# Fitting a minibinder to a bacterial monooxygenase domain

The target is a copper type II ascorbate-dependent monooxygenase C-terminal domain-containing protein from Acidobacteriota, possibly just one domain of it.

Target sequence: MTFLIPPGAENHEATACHTFPEDVHIISLMPHMHVRGKDMQIKAVYPNGKSEILLSVPKYSFSWQTTYYFKRPVAIPKGTRIEVVGHFDNSAKNKYNPDPTKAVRWGDPTYDEMLIGWVDYVKDGDQFTKPAVTSSSASASK

Starting design: MGIEVFAPKVKSKEEAERLARAFVEELREMVGEARLVELGRDENGEWKFVVQSKNREYILLFEEE

Here is the predicted structure of the unmutated complex.
């Protein structure tokens, strides 16, 4: 669906998703919306059918954007779908809303909106694919 | 490490490019430097935009509806 927030909508839902094509570990998440951003949830749907909420931001603030680091990297097997759900307040009740009478599209921070779940991750196949070796040029210096 | 950005579905290449360029401009405002360095399709047929800023790469993927 095209990204479009109706005029006056108090709780317009928008979604995005991505399926990882390989095993990864997620390091951090950063929800990103503009002044109409109300809340965001990021969920993992694993290949075995189970799901897990990775992040829930029930009261989003554009002026206080935070990167949320996991205490331990989160294992994400190949085939896991990351689902982002966010809600927007395009009503006159939102005091930061420049114009509740206009439909809002994707664009700049002043007049438009975005729905982005930023994901910082490492590919499991990229690190330490070979065991540590004991031979090195440094052995000649002893 | 790369950072992957999840974005909504798009109707066309032109829409994907417009969304990606809006992000590039916002990234310039946030961190002072951003450039689009690649535009194409990924292995799954999604529109792929690679954006460089400082020592990081941002990958935007847009699925066509």
């Amino acid at each position: 669906m095209t990204f479009l927030i109706p005029p006056g909508a108090e709780n317009h839902e928008a979604t995005a998703c991505h399926t990882f094509p390989e095993d990864v570990h997620i390091i951090s998440l950063m929800p990103h919306m503009h002044v109409r951003g109300k809340d965001m949830q990021i969920k993992a749907v694993y290949p075995n059918g189970k799901s897990e909420i990775l992040l829930s931001v029930p009261k989003y603030s554009f002026s206080w954007q935070t990167t949320y680091y996991f205490k331990r990297p989160v294992a994400i097997p190949k085939g896991t779908r990351i689902e982002v759900v966010g809600h927007f307040d395009n009503s006159a009740k939102n005091k930061y809303n420049p114009d509740p009478t206009k439909a809002v599209r994707w664009g700049d921070p002043t007049y438009d909106e975005m729905l982005i779940g930023w994901v910082d991750y490492v590919k499991d196949g990229d690190q330490f694919t070979k065991p540590a070796v004991t031979s090195s040029s440094a052995s000649a210096s002893k | 490490m790369g950072i992957e950005v999840f974005a909504p579905k798009v109707k066309s290449k032109e829409e994907a490019e417009r969304l990606a360029r809006a992000f590039v401009e916002e990234l310039r405002e946030m961190v002072g430097e951003a450039r689009l360095v690649e535009l194409g399709r990924d292995e799954n047929g999604e529109w792929k935009f690679v954006v460089q800023s400082k020592n990081r790469e941002y990958i935007l993927l847009f699925e066509e509806e």

The binder has 65 residues and includes an N-terminal strand, a helix and further strands. At the outset, the model cannot place it reliably on the target. All structures and binding outcomes here are predictions, with no measured affinity behind them. Each variant is built on, and compared with, the best design so far, called the working design.

## 1. G2->K

Swapping G2->K in the binder's first strand is predicted to impair binding. Lysine adds a long, charged side chain where there was none, but neither version docks convincingly, so no contact explains the decline.

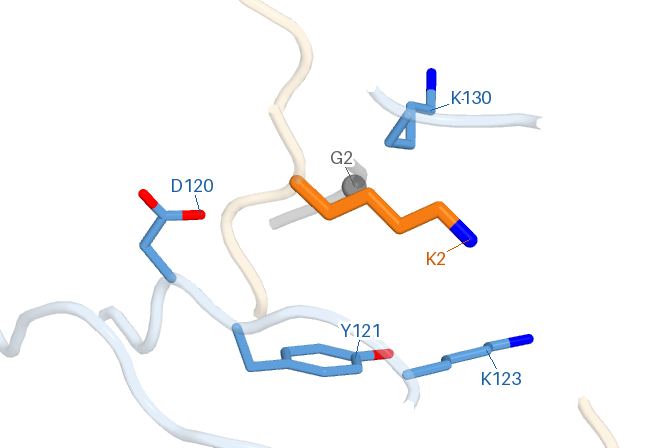
G2->K near target D120, Y121 and K123, with the old side chain in gray, the new one in orange and target residues in blue. These views use one predicted model apiece and draw its polar contacts as dashes; the text counts only contacts that most of the models share.

## 2. F6->K

The F6->K variant scores below the starting design. Trading an aromatic ring for a charge may remove useful hydrophobic surface from the first strand, though the placement remains too uncertain to tell. The starting design stays.

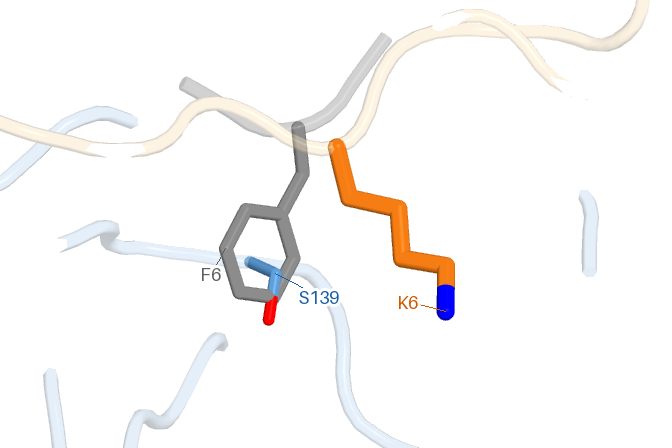
F6->K near target S139, with the old binder laid onto the new pose.

## 3. E4->S/M30->N

With E4->S/M30->N, the modelled interaction gets stronger, and a credible pose appears. S4, in the first strand, grazes target G117 and W118, while N30, in the helix, makes no lasting target contact. Removing the glutamate may ease the strand's approach, but neither swap is tested alone. Both enter the working design.

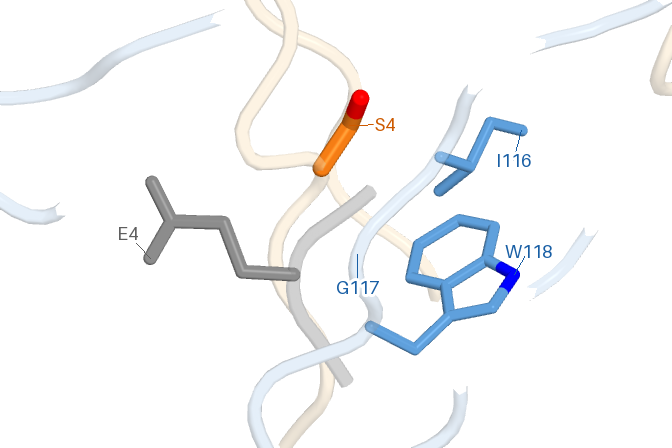
E4->S near target I116, G117 and W118, with the old binder laid onto the new pose.

## 4. F23->Q/E26->D

The helix swaps F23->Q/E26->D are predicted to be severely damaging. F23 had rested against target M114, I116 and W118, while E26 hydrogen-bonded to target H32 and H34. Glutamine is polar, aspartate has a shorter reach, and the variant loses its defined pose. Either swap could be responsible.

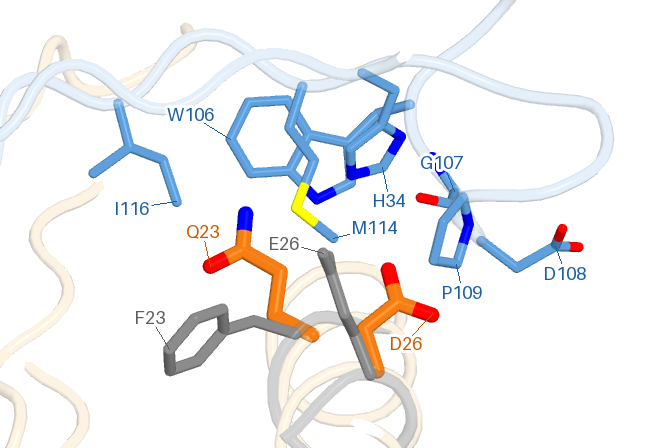
F23->Q/E26->D near target H34, P109, M114 and I116, overlaid on the earlier pose.

## 5. S4->K

S4->K scores below the working design. Where serine only brushed the target, this first-strand lysine hydrogen-bonds to target H18, lies against H18, F20 and Y121, and pairs its backbone with V119. These contacts look favorable and do not explain the outcome. Serine stays.

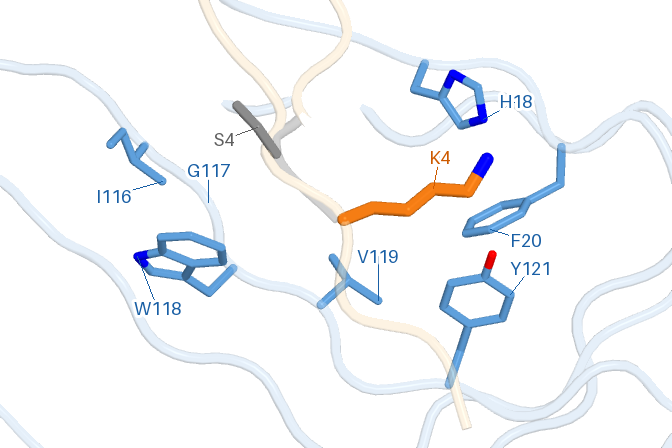
S4->K near target H18, F20, V119 and Y121.

## 6. E46->Q

E46->Q, in the binder's third strand, is predicted to impair binding. The glutamate hydrogen-bonded to target H18; with glutamine, the docking becomes uncertain. Since the two are nearly the same size, the charged carboxylate may be what suits this histidine.

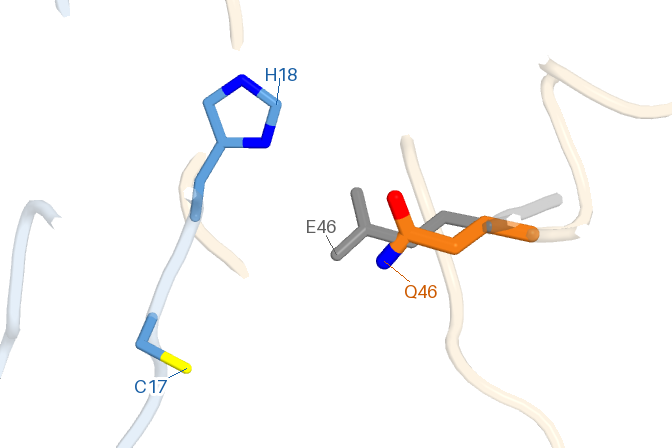
E46->Q beside target C17 and H18.

## 7. K9->W

The modelled interaction gets much weaker with K9->W. The lysine, in the loop after the first strand, only skimmed target M1, so lost contact hardly explains why the pose falls apart. A bulky, rigid indole may be difficult to accommodate here.

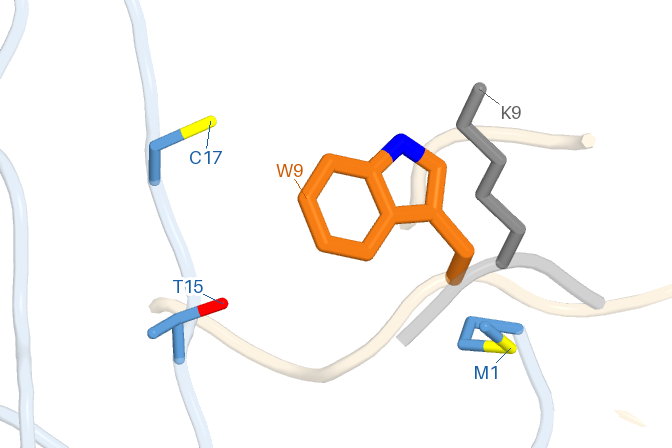
K9->W near target M1, T15 and C17.

## 8. E26->S

E26->S scores far below the working design and leaves no dependable pose. From the helix, glutamate hydrogen-bonded to target H32 and H34 and lay against H34 and P109. Serine is neutral and probably too short to span that gap. This single swap shows that position 26 matters in its own right.

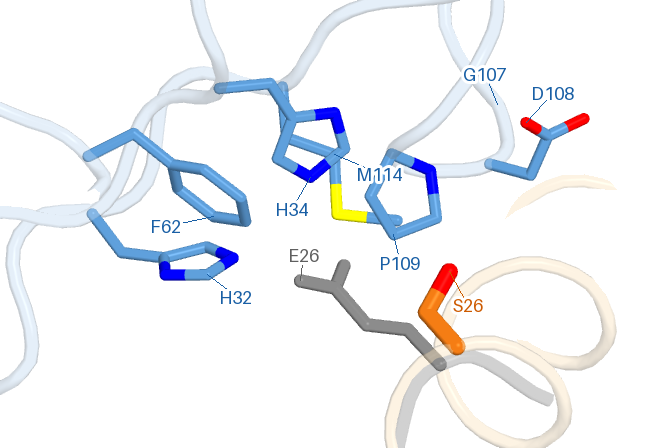
E26->S near target H32, H34 and P109, overlaid on the earlier pose.

## 9. V5->I/E43->N

Together, V5->I/E43->N are predicted to be damaging. V5, in the first strand, lightly touched target G117, and loop residue E43 leaned on target P21. With a larger side chain at 5 and a shorter, neutral one at 43, the binder no longer settles in place. This variant cannot separate their effects.

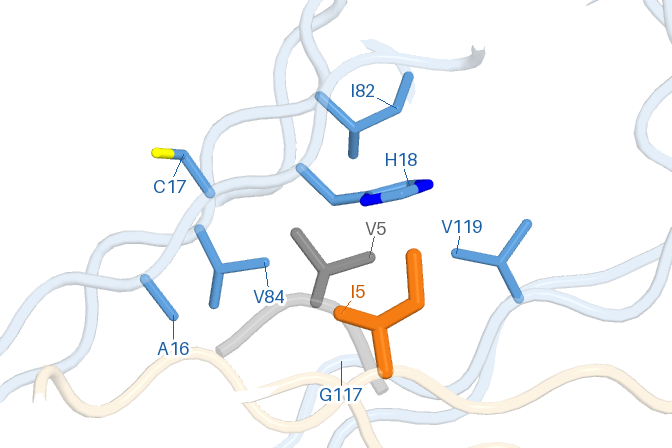
V5->I near target A16, C17, H18 and G117, overlaid on the earlier pose.

## 10. V5->Q/E26->R

V5->Q/E26->R is predicted to impair binding sharply, and the docking again becomes unreliable. Glutamine makes strand position 5 polar, while arginine reverses the charge facing target H32 and H34. Losing E26 could be enough, judging from variant 8, but the glutamine may contribute.

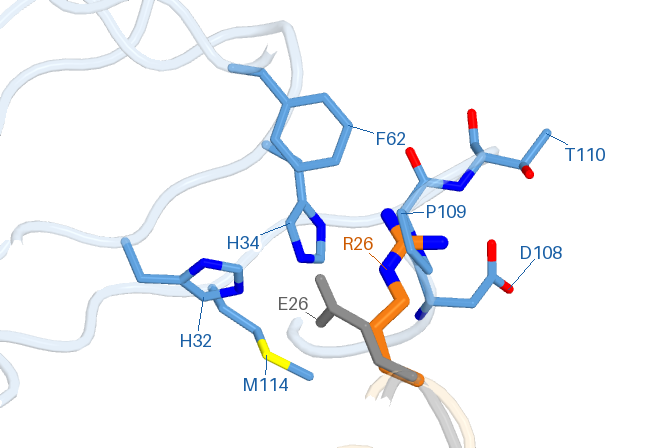
E26->R near target H32, H34 and P109, overlaid on the earlier pose.

## 11. V5->I

On its own, V5->I scores below the working design. Unlike the lightly engaged valine, isoleucine nestles among target A16, C17, H18, I82, V84 and V119 and pairs its backbone with G117. A longer contact list evidently does not guarantee a better prediction. The pose survives here, hinting that E43->N contributed to its loss in variant 9.

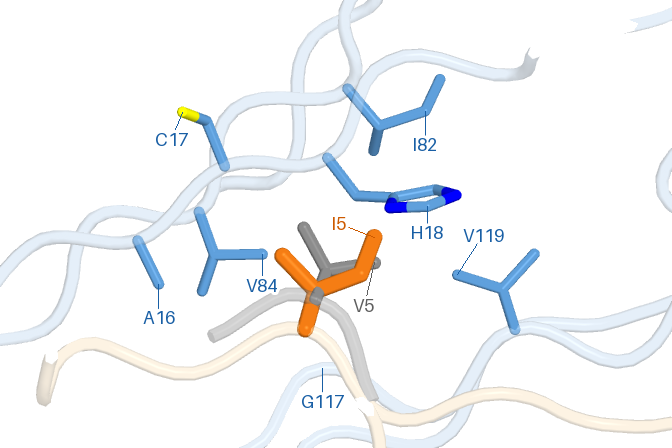
V5->I among target A16, C17, H18, I82, V84 and V119.

## 12. E46->V

E46->V makes the modelled interaction weaker. Valine's side chain cannot hydrogen-bond to target H18 and finds no stable partner. Nearby, binder E43 loses target P21, and binder N44 loses its bond to the target T19 backbone. E46 may therefore help position the adjoining loop.

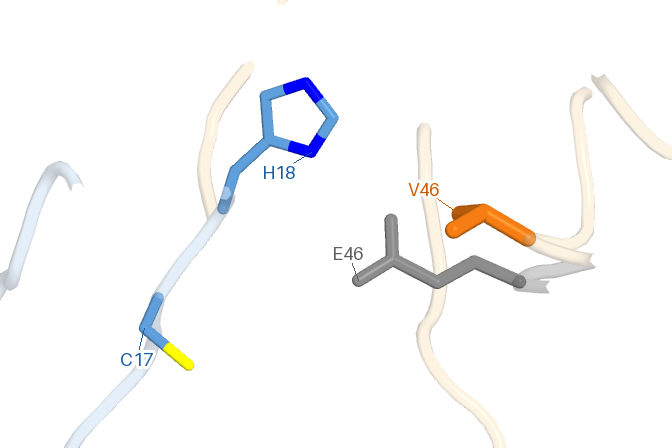
E46->V beside target C17 and H18.

## 13. I3->V/F23->L

The smaller hydrophobic residues of I3->V/F23->L are predicted to impair binding. In the strand, V3 rests on target W118, which isoleucine only grazed. In the helix, L23 keeps target M114 and I116 but exchanges W118 for W106.

Binder M1, F6 and K9 gain contacts, yet E26 no longer lies against target H34 and P109, and E43 leaves P21. The binder seems to shift, though neither swap can be singled out.

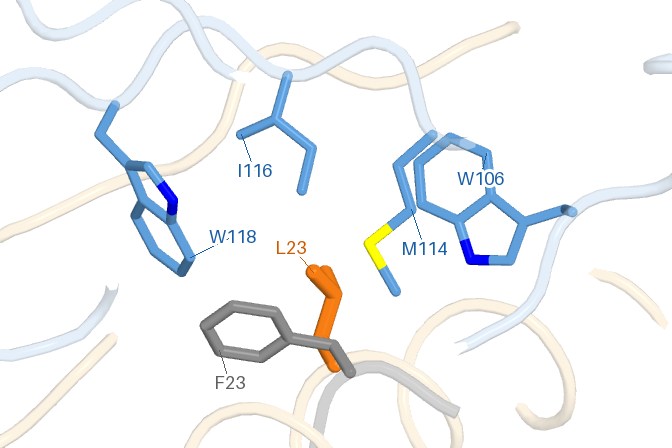
F23->L near target W106, M114, I116 and W118.

## 14. F6->M

F6->M scores below the working design. The phenylalanine sat loosely by target A16, C17 and L115; methionine brushes L115 and I116, and binder E43 loses target P21. With lysine also unfavorable here, this strand position may prefer a rigid ring to a flexible chain.

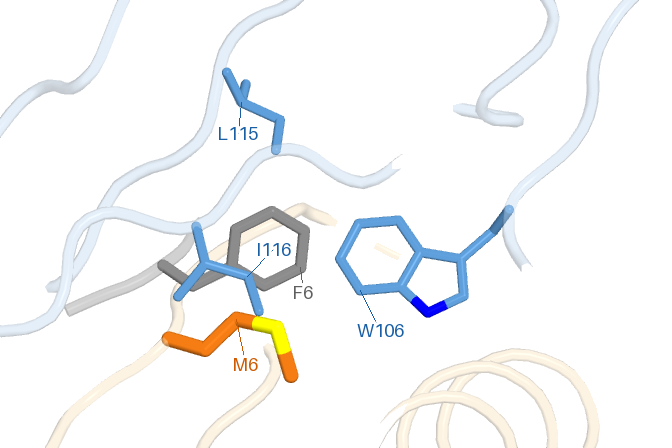
F6->M near target W106, L115 and I116, with the old binder laid onto the new pose.

## 15. I3->S

I3->S is predicted to be damaging and leaves the binder without a clear placement. Isoleucine had only light contact with target W118 and V119. Serine is less hydrophobic and less inclined to form a strand, and either property could matter.

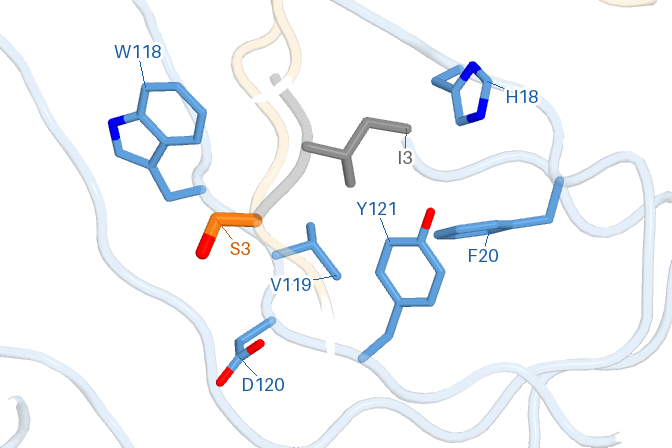
I3->S near target W118 and V119, overlaid on the earlier pose.

## 16. A7->G

With A7->G, the modelled interaction gets much stronger. This loop position, just past the first strand, still only skims target A16 and C17, now with L115 as well. Elsewhere, binder F6 gains target G117, and target M114 passes from binder F23 to E26. Binder K9 approaches target R81, a like charge.

Glycine's own contacts explain little. More plausibly, losing the methyl group gives the backbone room or freedom to seat the strand. G7 joins the working design.

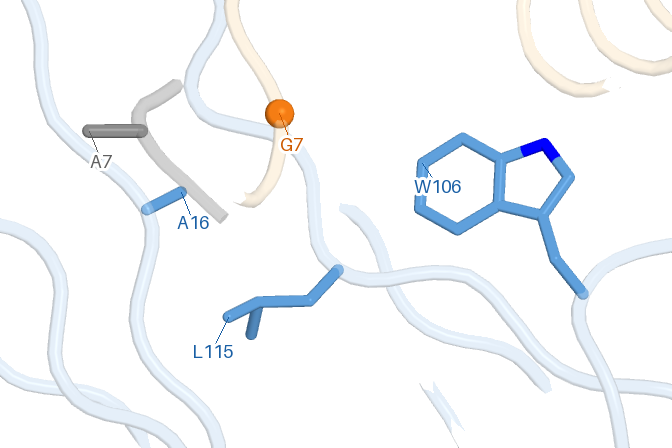
A7->G near target A16, W106 and L115, with the old binder laid onto the new pose.

## 17. S4->K

Tried again with G7 present, S4->K is predicted to improve binding greatly. Serine by now pairs its backbone with target V119 and hydrogen-bonds to Y121. Lysine keeps the backbone pairing, lays its long chain against target H18, F20 and Y121, and hydrogen-bonds to H18 instead.

Lysine made the same contacts in variant 5, and the two variants differ only at position 7. Perhaps it pays off only once glycine lets the strand settle. K4 is carried forward.

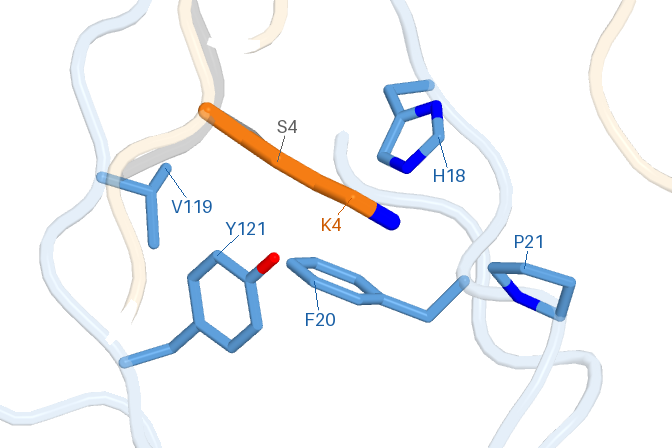
S4->K near target H18, F20, V119 and Y121.

## 18. G2->K/E46->S

G2->K/E46->S scores below the working design. K2 preserves glycine's backbone bond to target Y121 and adds side-chain contact with Y121 and K123, but sits close to K123's positive charge. S46 gives up glutamate's hydrogen bonds to target H18 and the T19 backbone. Binder M1 gains target D120. Charge repulsion and lost bonds could both contribute, and neither swap is kept.

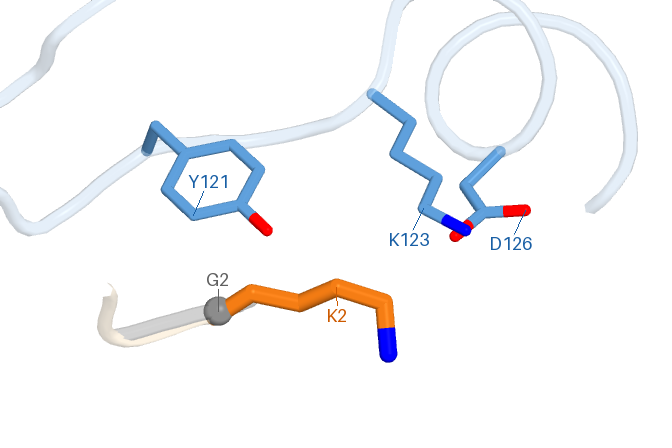
G2->K near target Y121, K123 and D126.

## The resulting design

The best design is variant 17, which carries E4->K/A7->G/M30->N relative to the start. It is predicted to bind far better, with a confidently modelled interface.

Final sequence: MGIKVFGPKVKSKEEAERLARAFVEELRENVGEARLVELGRDENGEWKFVVQSKNREYILLFEEE

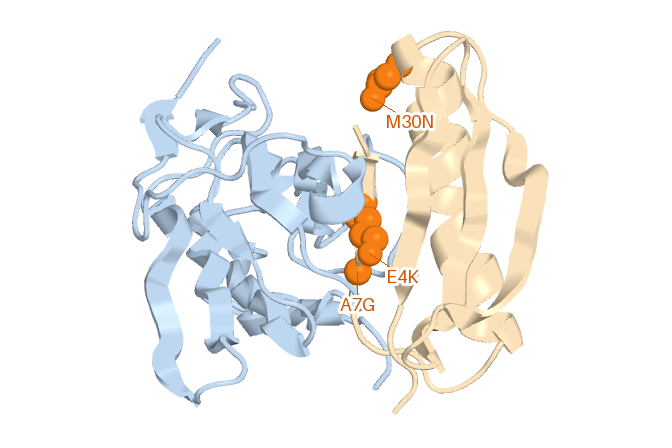
The final complex, with the target in pale blue, the binder in pale orange and the side chains that differ from the start as orange spheres.

## What this target wants

The predictions favor a binder strand that pairs with the target's own, with the backbones of binder G2, K4 and F6 bonding to target Y121, V119 and G117. On one face, the long lysine at 4 covers target H18, F20 and Y121, and the aromatic F6 fills the patch around A16, C17, I82 and V84. On the other, hydrophobic I3 and V5 join helix residue F23 around target I116 and W118. Glycine is favored at 7, and lysine at 4 helps only in its company.

Glutamates are favored at 26, reaching target H32 and H34, and at 46, reaching H18 and the T19 backbone. Further support, not probed by swaps, comes from binder P8, L19 and F62 around target W106, and from a salt bridge between binder E63 and target R81.

The predictions argue against replacing either E26 or E46, lysine at 2, serine at 3, isoleucine at 5, flexible replacements for F6 and tryptophan at 9. Most of these were tried only before G7 was present, and position 4 shows that a preference can reverse when a nearby residue changes.